# Nanobody variants against an ATP-cone domain-containing protein

The target is an ATP-cone domain-containing protein from Candidatus Saccharibacteria.

Target sequence: MRKKNSENLPVTDKLIKKILKTECKIENIPELDAQTVEFIVKKVVAWAEKKTIVTQSEFDKKLANEVKKFNTDLGFMIEQRNKLV

Starting nanobody, numbered sequentially: EVQLVESGGGLVQPGGSLRLSCAASDYTSSIFSMGWYRQAPGKGREFVAAIFGSGRTAYADSVKGRFTISRDNSKNTVYLQMNSLRAEDTAVYYCAAVVLRGGRKKYWGQGTQVTVSS

This is the structural model for those sequences.
Amino acid sequence: MRKKNSENLPVTDKLIKKILKTECKIENIPELDAQTVEFIVKKVVAWAEKKTIVTQSEFDKKLANEVKKFNTDLGFMIEQRNKLV
Amino acid sequence: EVQLVESGGGLVQPGGSLRLSCAASDYTSSIFSMGWYRQAPGKGREFVAAIFGSGRTAYADSVKGRFTISRDNSKNTVYLQMNSLRAEDTAVYYCAAVVLRGGRKKYWGQGTQVTVSS
């Protein structure tokens, strides 16, 4: 039995696409094309499916790292999006 | 704290050109992006152009092909070259800078007037 409180971030294509769209708009970063978005979605969802538990921090870092391969500005924005102080 | 100083605004005829400058007075912050917004009378502030730390640029559709944003990294200064100016480009142009240190912070200049009129 896992010790974690069993809460798991539901990593879905819908969540990822929403984040990519929202973060582009915040600072007018050019959007990724649809094929690139689908590639990133598939990579991140597959990564999440191999994990028993995915925290918000792990998700943000994985998504940011995959996005940086195509758009470093957007990747950096995503990496910083939930940081405080 | 980033302070932004715009210059280069003025009165120009349709079809003319202007170059706006924006100098950032911050020696301690890593600037993520700098860019330009504009606000015409009775309208909201709208995005014009941005240049990011990578050198990537972005433009509003209404200015693509006419405006060019560039950066002098040695002086933390960005320029907006505005060609083929039209009456609808008349606005107060604001420089903006984004810093990603301890969260996202956005800084604004006081604006410079651009008037395109016969």
């Amino acid at each position: 039995m896992r010790k974690k409180n069993s809460e798991n971030l539901p990593v879905t294509d819908k969540l990822i696409k929403k984040i990519l769209k929202t973060e582009c708009k915040i600072e007018n970063i050019p959007e990724l094309d649809a094929q690139t978005v689908e590639f990133i979605v598939k990579k991140v969802v597959a990564w999440a499916e191999k994990k028993t538990i995915v925290t918000q921090s792990e998700f943000d870092k994985k998504l940011a790292n995959e996005v940086k391969k195509f758009n470093t500005d957007l990747g950096f924005m995503i990496e910083q999006r939930n940081k405080l102080v | 704290e980033v302070q932004l100083v715009e210059s280069g605004g003025g009165l120009v005829q349709p079809g003319g050109s202007l170059r706006l400058s924006c100098a950032a007075s911050d020696y301690t912050s890593s600037i993520f992006s700098m860019g330009w917004y504009r606000q015409a009378p009775g309208k909201g502030r709208e995005f014009v152009a941005a240049i990011f730390g990578s050198g990537r640029t972005a433009y509003a559709d209404s200015v693509k092909g006419r405006f060019t944003i560039s950066r002098d990294n040695s002086k933390n200064t960005v320029y907006l070259q505005m060609n083929s100016l039209r009456a609808e480009d008349t606005a107060v142009y604001y420089c903006a800078a984004v810093v990603l240190r301890g969260g996202r912070k956005k800084y604004w200049g006081q604006g410079t007037q651009v008037t395109v009129s016969s």

All structures and outcomes here come from computation, not from measurements of binding.

## The CDR2 and CDR3 loops

Q: How does the starting nanobody respond to Ser54→Val with Leu100→Pro?

A: Predicted affinity decreases sharply, and no reliable pose emerges. In CDR2, Ser54 hydrogen-bonds to target Asp73, which valine's side chain cannot do. In CDR3, Leu100 rests against target Phe76, Met77 and Gln80, where proline would offer less reach and constrain the backbone. Either mutation could be responsible.

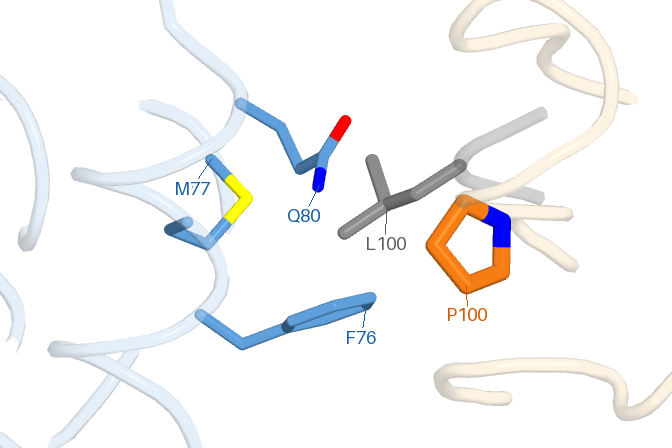
Leu100→Pro overlaid on the earlier pose near Phe76, Met77 and Gln80, with the old side chain gray, the new one orange and target residues blue. These views use one predicted model apiece and draw its polar contacts as dashes; a bond that most other predictions lack is treated as absent in the text.

Q: What about Ser54→Asp with Ala58→Ser?

A: The calculation strongly disfavors this variant and cannot place it with confidence. Aspartate may repel target Asp73, serine's former partner, while the second mutation makes CDR2's small contact with target Pro30 more polar.

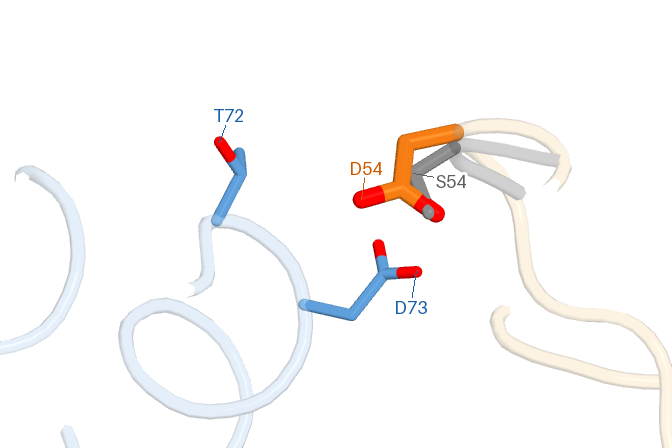
Ser54→Asp beside target Thr72 and Asp73.

Q: What follows from Leu100→Asn with Gly102→Glu?

A: Binding is predicted to diminish greatly, with no dependable pose. Asparagine is probably a poor match for the greasy target residues Phe76 and Met77. Gly102 only grazes target Val85, but glutamate could restrict the loop's flexibility.

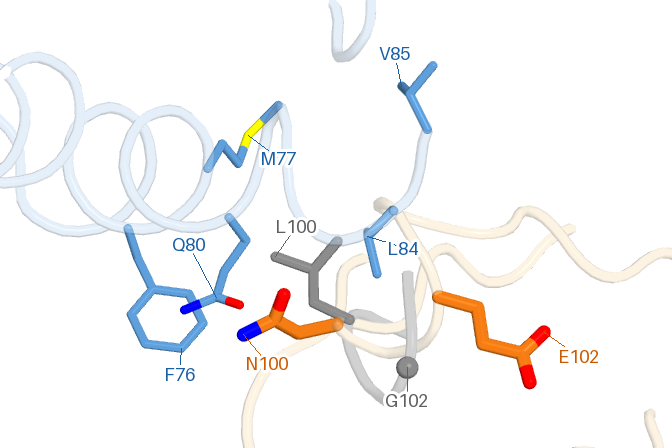
Leu100→Asn and Gly102→Glu with target Phe76, Met77, Gln80, Leu84 and Val85.

## Around target Asp73, Phe76 and Met77

Q: How does Phe52→Arg with Arg104→Val fare?

A: It is heavily disfavored by the calculation, and the starting design remains the baseline. No credible pose results, but the pair removes CDR2's ring against target Ile29 and Asp73, along with a CDR3 salt bridge to target Glu27. Both losses may matter.

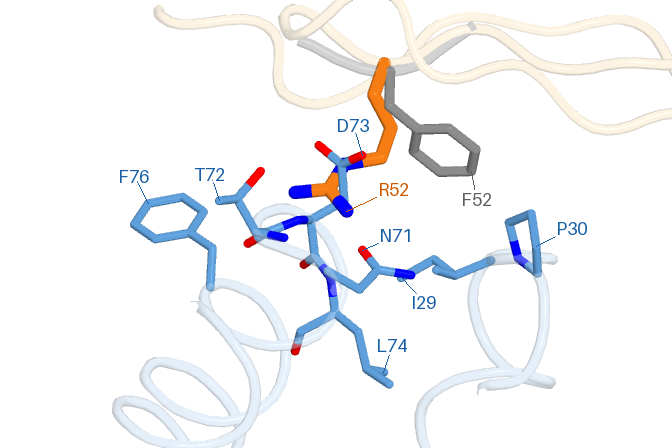
Phe52→Arg overlaid on the earlier pose, near target Ile29, Pro30 and Asp73.

Q: What does Phe32→Tyr do in CDR1?

A: Predicted affinity increases, and this variant becomes the baseline. The ring keeps its packing on target Asp73, Phe76 and Met77, gives up Glu27 and Ile29, and gains a hydrogen bond to Asp73. The added hydroxyl thus seems to suit an acid bordering a hydrophobic patch.

Elsewhere, the nanobody loses its packing on target Pro30, and Val98 moves from target Glu27 to Met77. Gly103 gains a backbone hydrogen bond to target Gln80, and Arg104 a salt bridge to target Glu23.

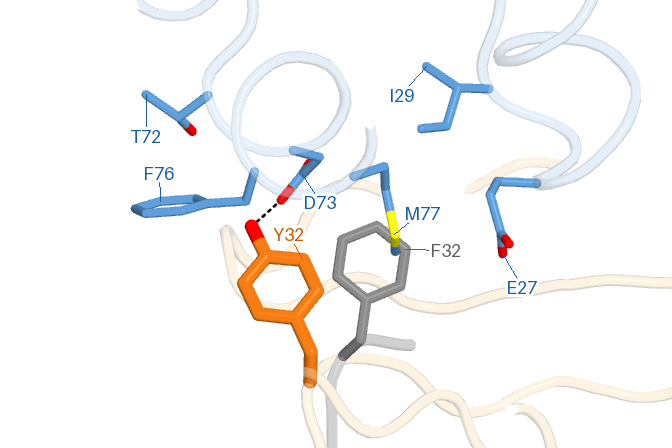
Phe32→Tyr among target Glu27, Ile29, Asp73, Phe76 and Met77.

Q: What is the effect of Leu100→Met?

A: This single mutation is predicted to diminish binding greatly, leaving the pose uncertain. Methionine is also hydrophobic, so leucine's branched shape may be what fits target Phe76, Met77 and Gln80.

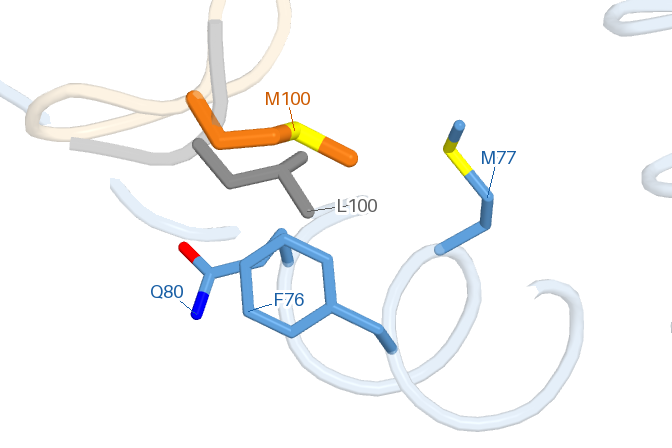
Leu100→Met beside target Phe76, Met77 and Gln80.

Q: What happens with Gly102→Tyr and Lys105→Tyr in CDR3?

A: Predicted affinity decreases steeply. Tyr105 packs on target Val85 as lysine did, but Tyr102 loses glycine's backbone hydrogen bond to Val85 and merely brushes target Gln80 and Lys83. Arg104 also loses its packing on target Met77 and its backbone bond to Gln80, suggesting a disturbed loop.

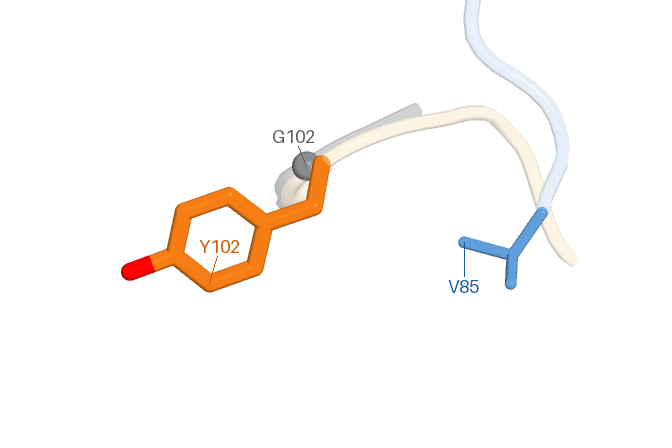
Gly102→Tyr near target Val85.

Q: How about Ser33→Leu with Arg56→Leu?

A: The calculation strongly disfavors the pair and finds no convincing pose. Leu56 cannot keep arginine's salt bridge to target Asp73. Ser33 in CDR1 hardly reaches target Met77, but a larger residue there might crowd its neighbors.

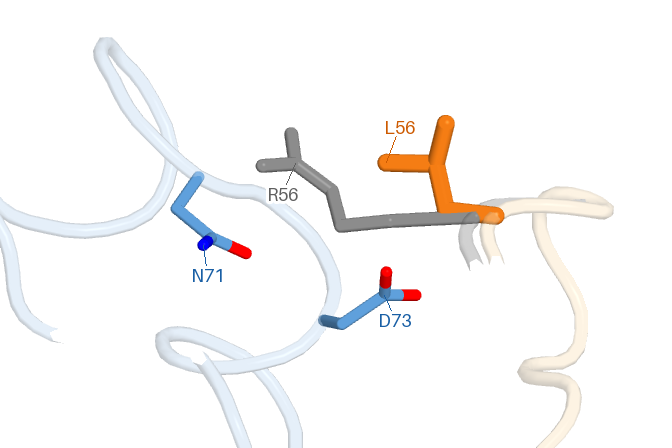
Arg56→Leu overlaid on the earlier pose, beside target Asn71 and Asp73.

## CDR3 and the target's acidic residues

Q: What comes of Val98→Tyr with Gly103→Lys?

A: A large decrease in affinity is predicted, without a trustworthy pose. Tyrosine may be too bulky where Val98 meets target Met77. Lysine could also alter the turn that lets Gly103's backbone bond to target Gln80.

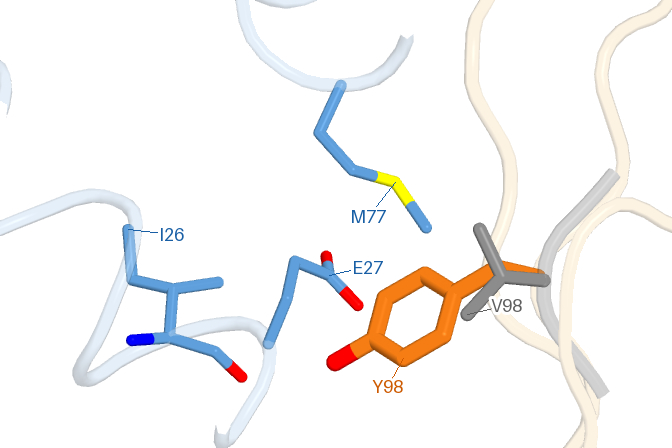
Val98→Tyr overlaid on the earlier pose, near target Ile26, Glu27 and Met77.

Q: And Arg56→Gln with Lys106→Arg?

A: These mutations are predicted to boost binding, and both join the baseline. Gln56 replaces a salt bridge to target Asp73 with a hydrogen bond and packs on target Pro30. Whereas Lys106 only skimmed target Ile26 and Glu27, Arg106 hydrogen-bonds to the Ile26 backbone and forms a salt bridge with Glu27.

Arginine's broad charged tip plausibly helps, although neither mutation is tested alone. The gain comes despite Arg104 losing its packing on target Glu27 and Met77 and its bond to the Met77 backbone.

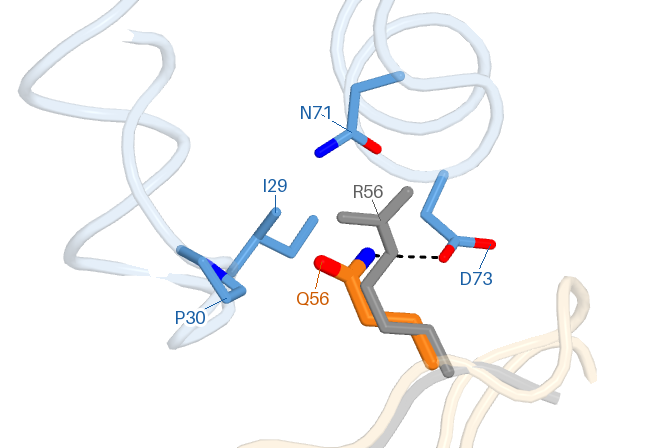
Arg56→Gln with target Ile29, Pro30, Asn71 and Asp73.

Q: What results from Tyr32→Leu with Arg106→Lys?

A: Predicted affinity decreases greatly, and the pose shifts. Leu32 keeps target Met77 but loses Phe76 and Asp73, while Lys106 holds no steady contact. Leu100 also slips off target Phe76 and Met77, and Gly103 loses its bond to Gln80. The replaced residues may have helped position the whole interface.

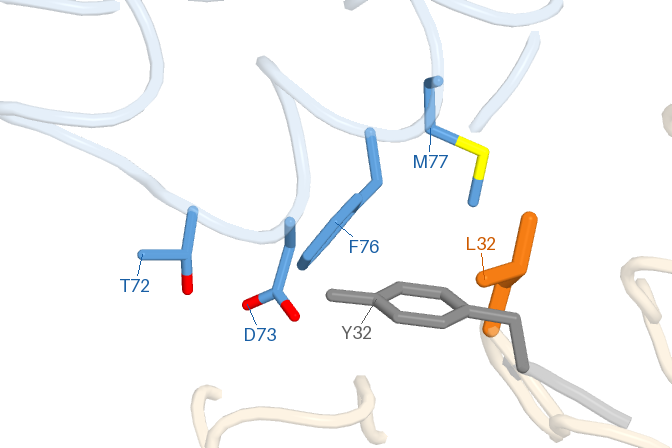
Tyr32→Leu beside target Thr72, Asp73, Phe76 and Met77.

Q: How does Arg104→Thr with Arg106→Lys compare with the baseline?

A: It is strongly disfavored by the calculation, which settles on no firm pose. Arg104 forms salt bridges with target Glu23 and Glu27 and packs on Gln80 and Arg81. Short, neutral threonine is unlikely to do the same, and Arg106's contacts are put at risk too.

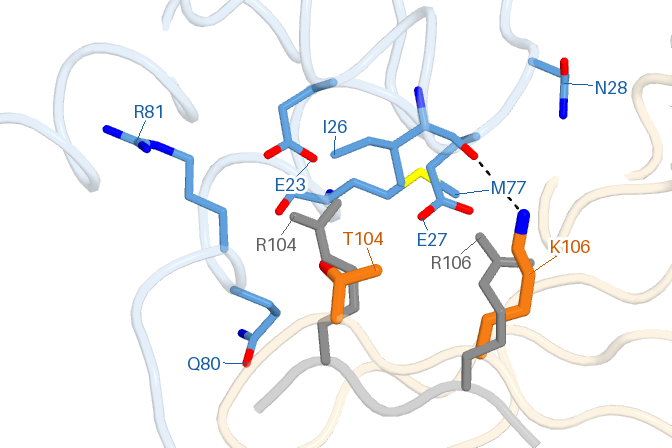
Arg104→Thr and Arg106→Lys near target Glu23, Ile26, Glu27, Gln80 and Arg81.

Q: What about Phe52→Ile with Arg106→Ala?

A: The pair is predicted to diminish binding severely, and its placement is unreliable. Isoleucine lacks the flat ring that lies against target Glu27, Ile29 and Asp73. Alanine can supply neither the salt bridge to Glu27 nor the side-chain bond to target Ile26.

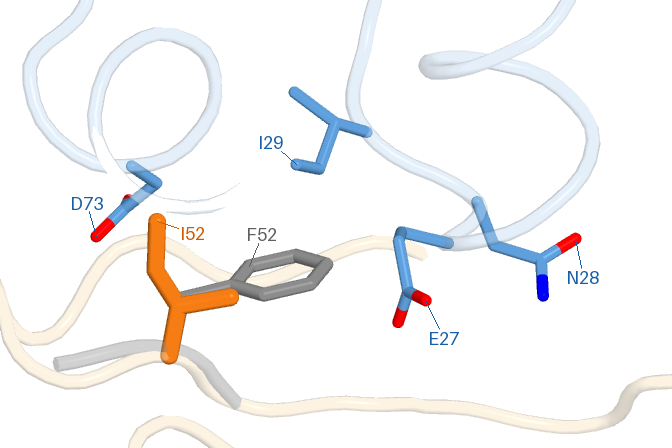
Phe52→Ile overlaid on the earlier pose, near target Glu27, Asn28, Ile29 and Asp73.

## Between target Glu27 and Asp73

Q: What do Ser33→Glu and Gly53→Asp do?

A: Predicted affinity decreases sharply, with no well-defined pose. The original residues make only glancing contact with target Met77 and Asp73, respectively. Their replacements add bulk and negative charge near an acidic surface, so crowding or repulsion is plausible.

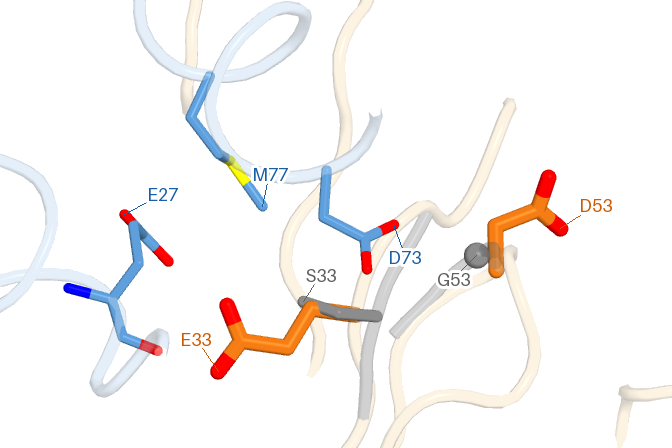
Ser33→Glu and Gly53→Asp overlaid on the earlier pose, with target Glu27, Asp73 and Met77.

Q: How does Gly103→Glu with Arg106→Lys fare?

A: The calculation heavily disfavors it and yields no secure pose. Glutamate may upset the backbone bond to target Gln80, and lysine may hold target Ile26 and Glu27 less well. Earlier baselines tolerated Lys106, so it may not explain the whole loss.

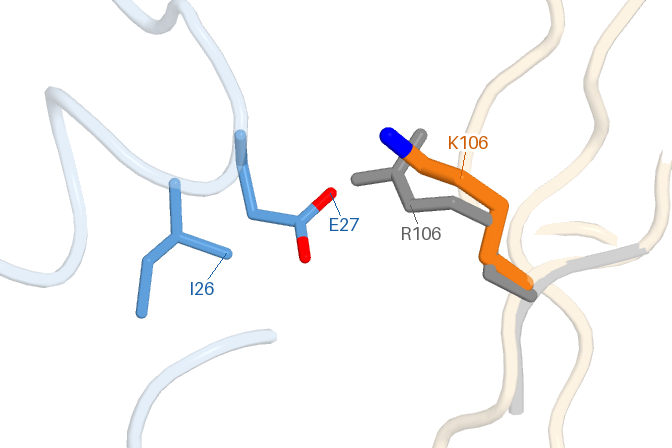
Arg106→Lys overlaid on the earlier pose, beside target Ile26 and Glu27.

Q: What follows from Phe52→Tyr with Gln56→Asn?

A: The variant is favored by the calculation and becomes the baseline. Tyr52 retains packing on target Ile29 and Asp73 and adds hydrogen bonds to the backbone of Glu27 and Asn28. The shorter Asn56 loses target Pro30 and the hydrogen bond to Asp73, which it now only grazes. The contacts point toward tyrosine's hydroxyl as the benefit, but the pairing leaves that unproven.

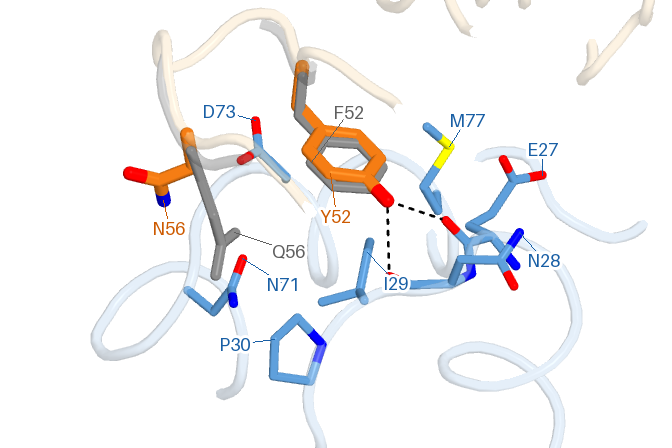
Phe52→Tyr and Gln56→Asn with target Glu27, Asn28, Ile29, Pro30 and Asp73.

Q: What is the effect of Ser54→Asn?

A: Binding is predicted to diminish greatly, and no reliable pose remains. Ser54 bonds to target Asp73 through both backbone and side chain. Asparagine can also donate hydrogen bonds, so serine's small size and geometry probably matter, consistent with the valine and aspartate variants.

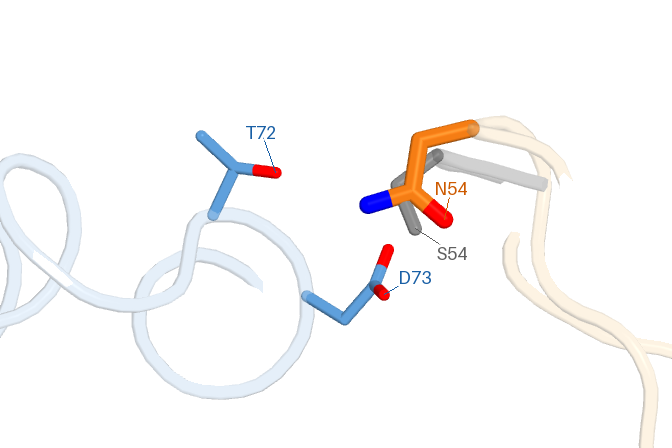
Ser54→Asn overlaid on the earlier pose, beside target Thr72 and Asp73.

Q: What happens with Val98→Trp and Gly102→Arg?

A: Predicted affinity decreases steeply, so the baseline stands. Trp98 keeps valine's contact with target Met77 and adds packing and a hydrogen bond to Glu27, while Arg102 only brushes target Lys83. However, Arg106 loses its salt bridge to Glu27, and Arg104 its backbone bond to target Gln80. The added bulk may displace more useful contacts than it creates.

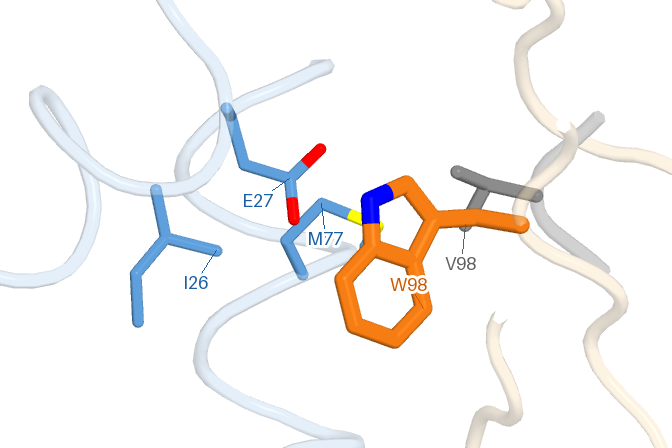
Val98→Trp beside target Ile26, Glu27 and Met77.

## What this target wants from a binder

The best design carries Phe32→Tyr, Phe52→Tyr, Arg56→Asn and Lys106→Arg. It has a confidently modelled interface and is strongly favored over the start by the calculation.

Final sequence: EVQLVESGGGLVQPGGSLRLSCAASDYTSSIYSMGWYRQAPGKGREFVAAIYGSGNTAYADSVKGRFTISRDNSKNTVYLQMNSLRAEDTAVYYCAAVVLRGGRKRYWGQGTQVTVSS

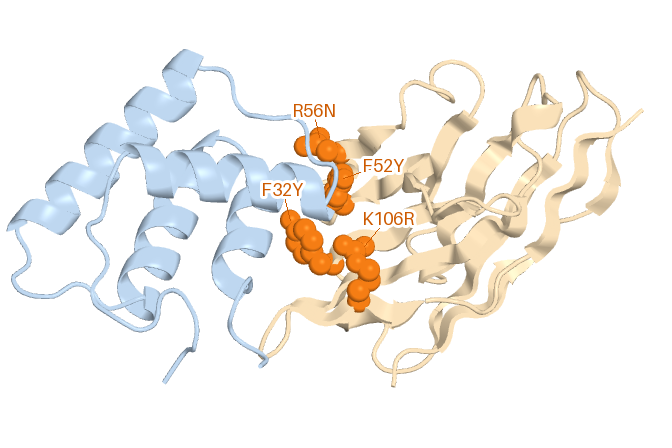
The final complex, with the target pale blue, the nanobody pale orange and side chains that differ from the start as orange spheres.

The predictions favor tyrosines at nanobody positions 32 and 52, which combine ring packing with hydrogen bonds to target Asp73 and the Glu27–Asn28 backbone, respectively. They favor small Ser54 at Asp73, while position 56 need not be charged. Framework residues Tyr37 and Phe47 contact target Asn28, though neither is varied.

In CDR3, they favor Leu100 on target Phe76, Met77 and Gln80, compact Val98 on Met77, and arginines at 104 and 106 facing the acidic Glu23–Glu27 patch.

Even mild substitutions at Ser54 and Leu100 are disfavored. On the weaker evidence of paired mutations, the predictions also argue against new acids near target Glu27 and Asp73, removing the rings at 32 and 52, and enlarging Ser33, Val98, Gly102 or Gly103.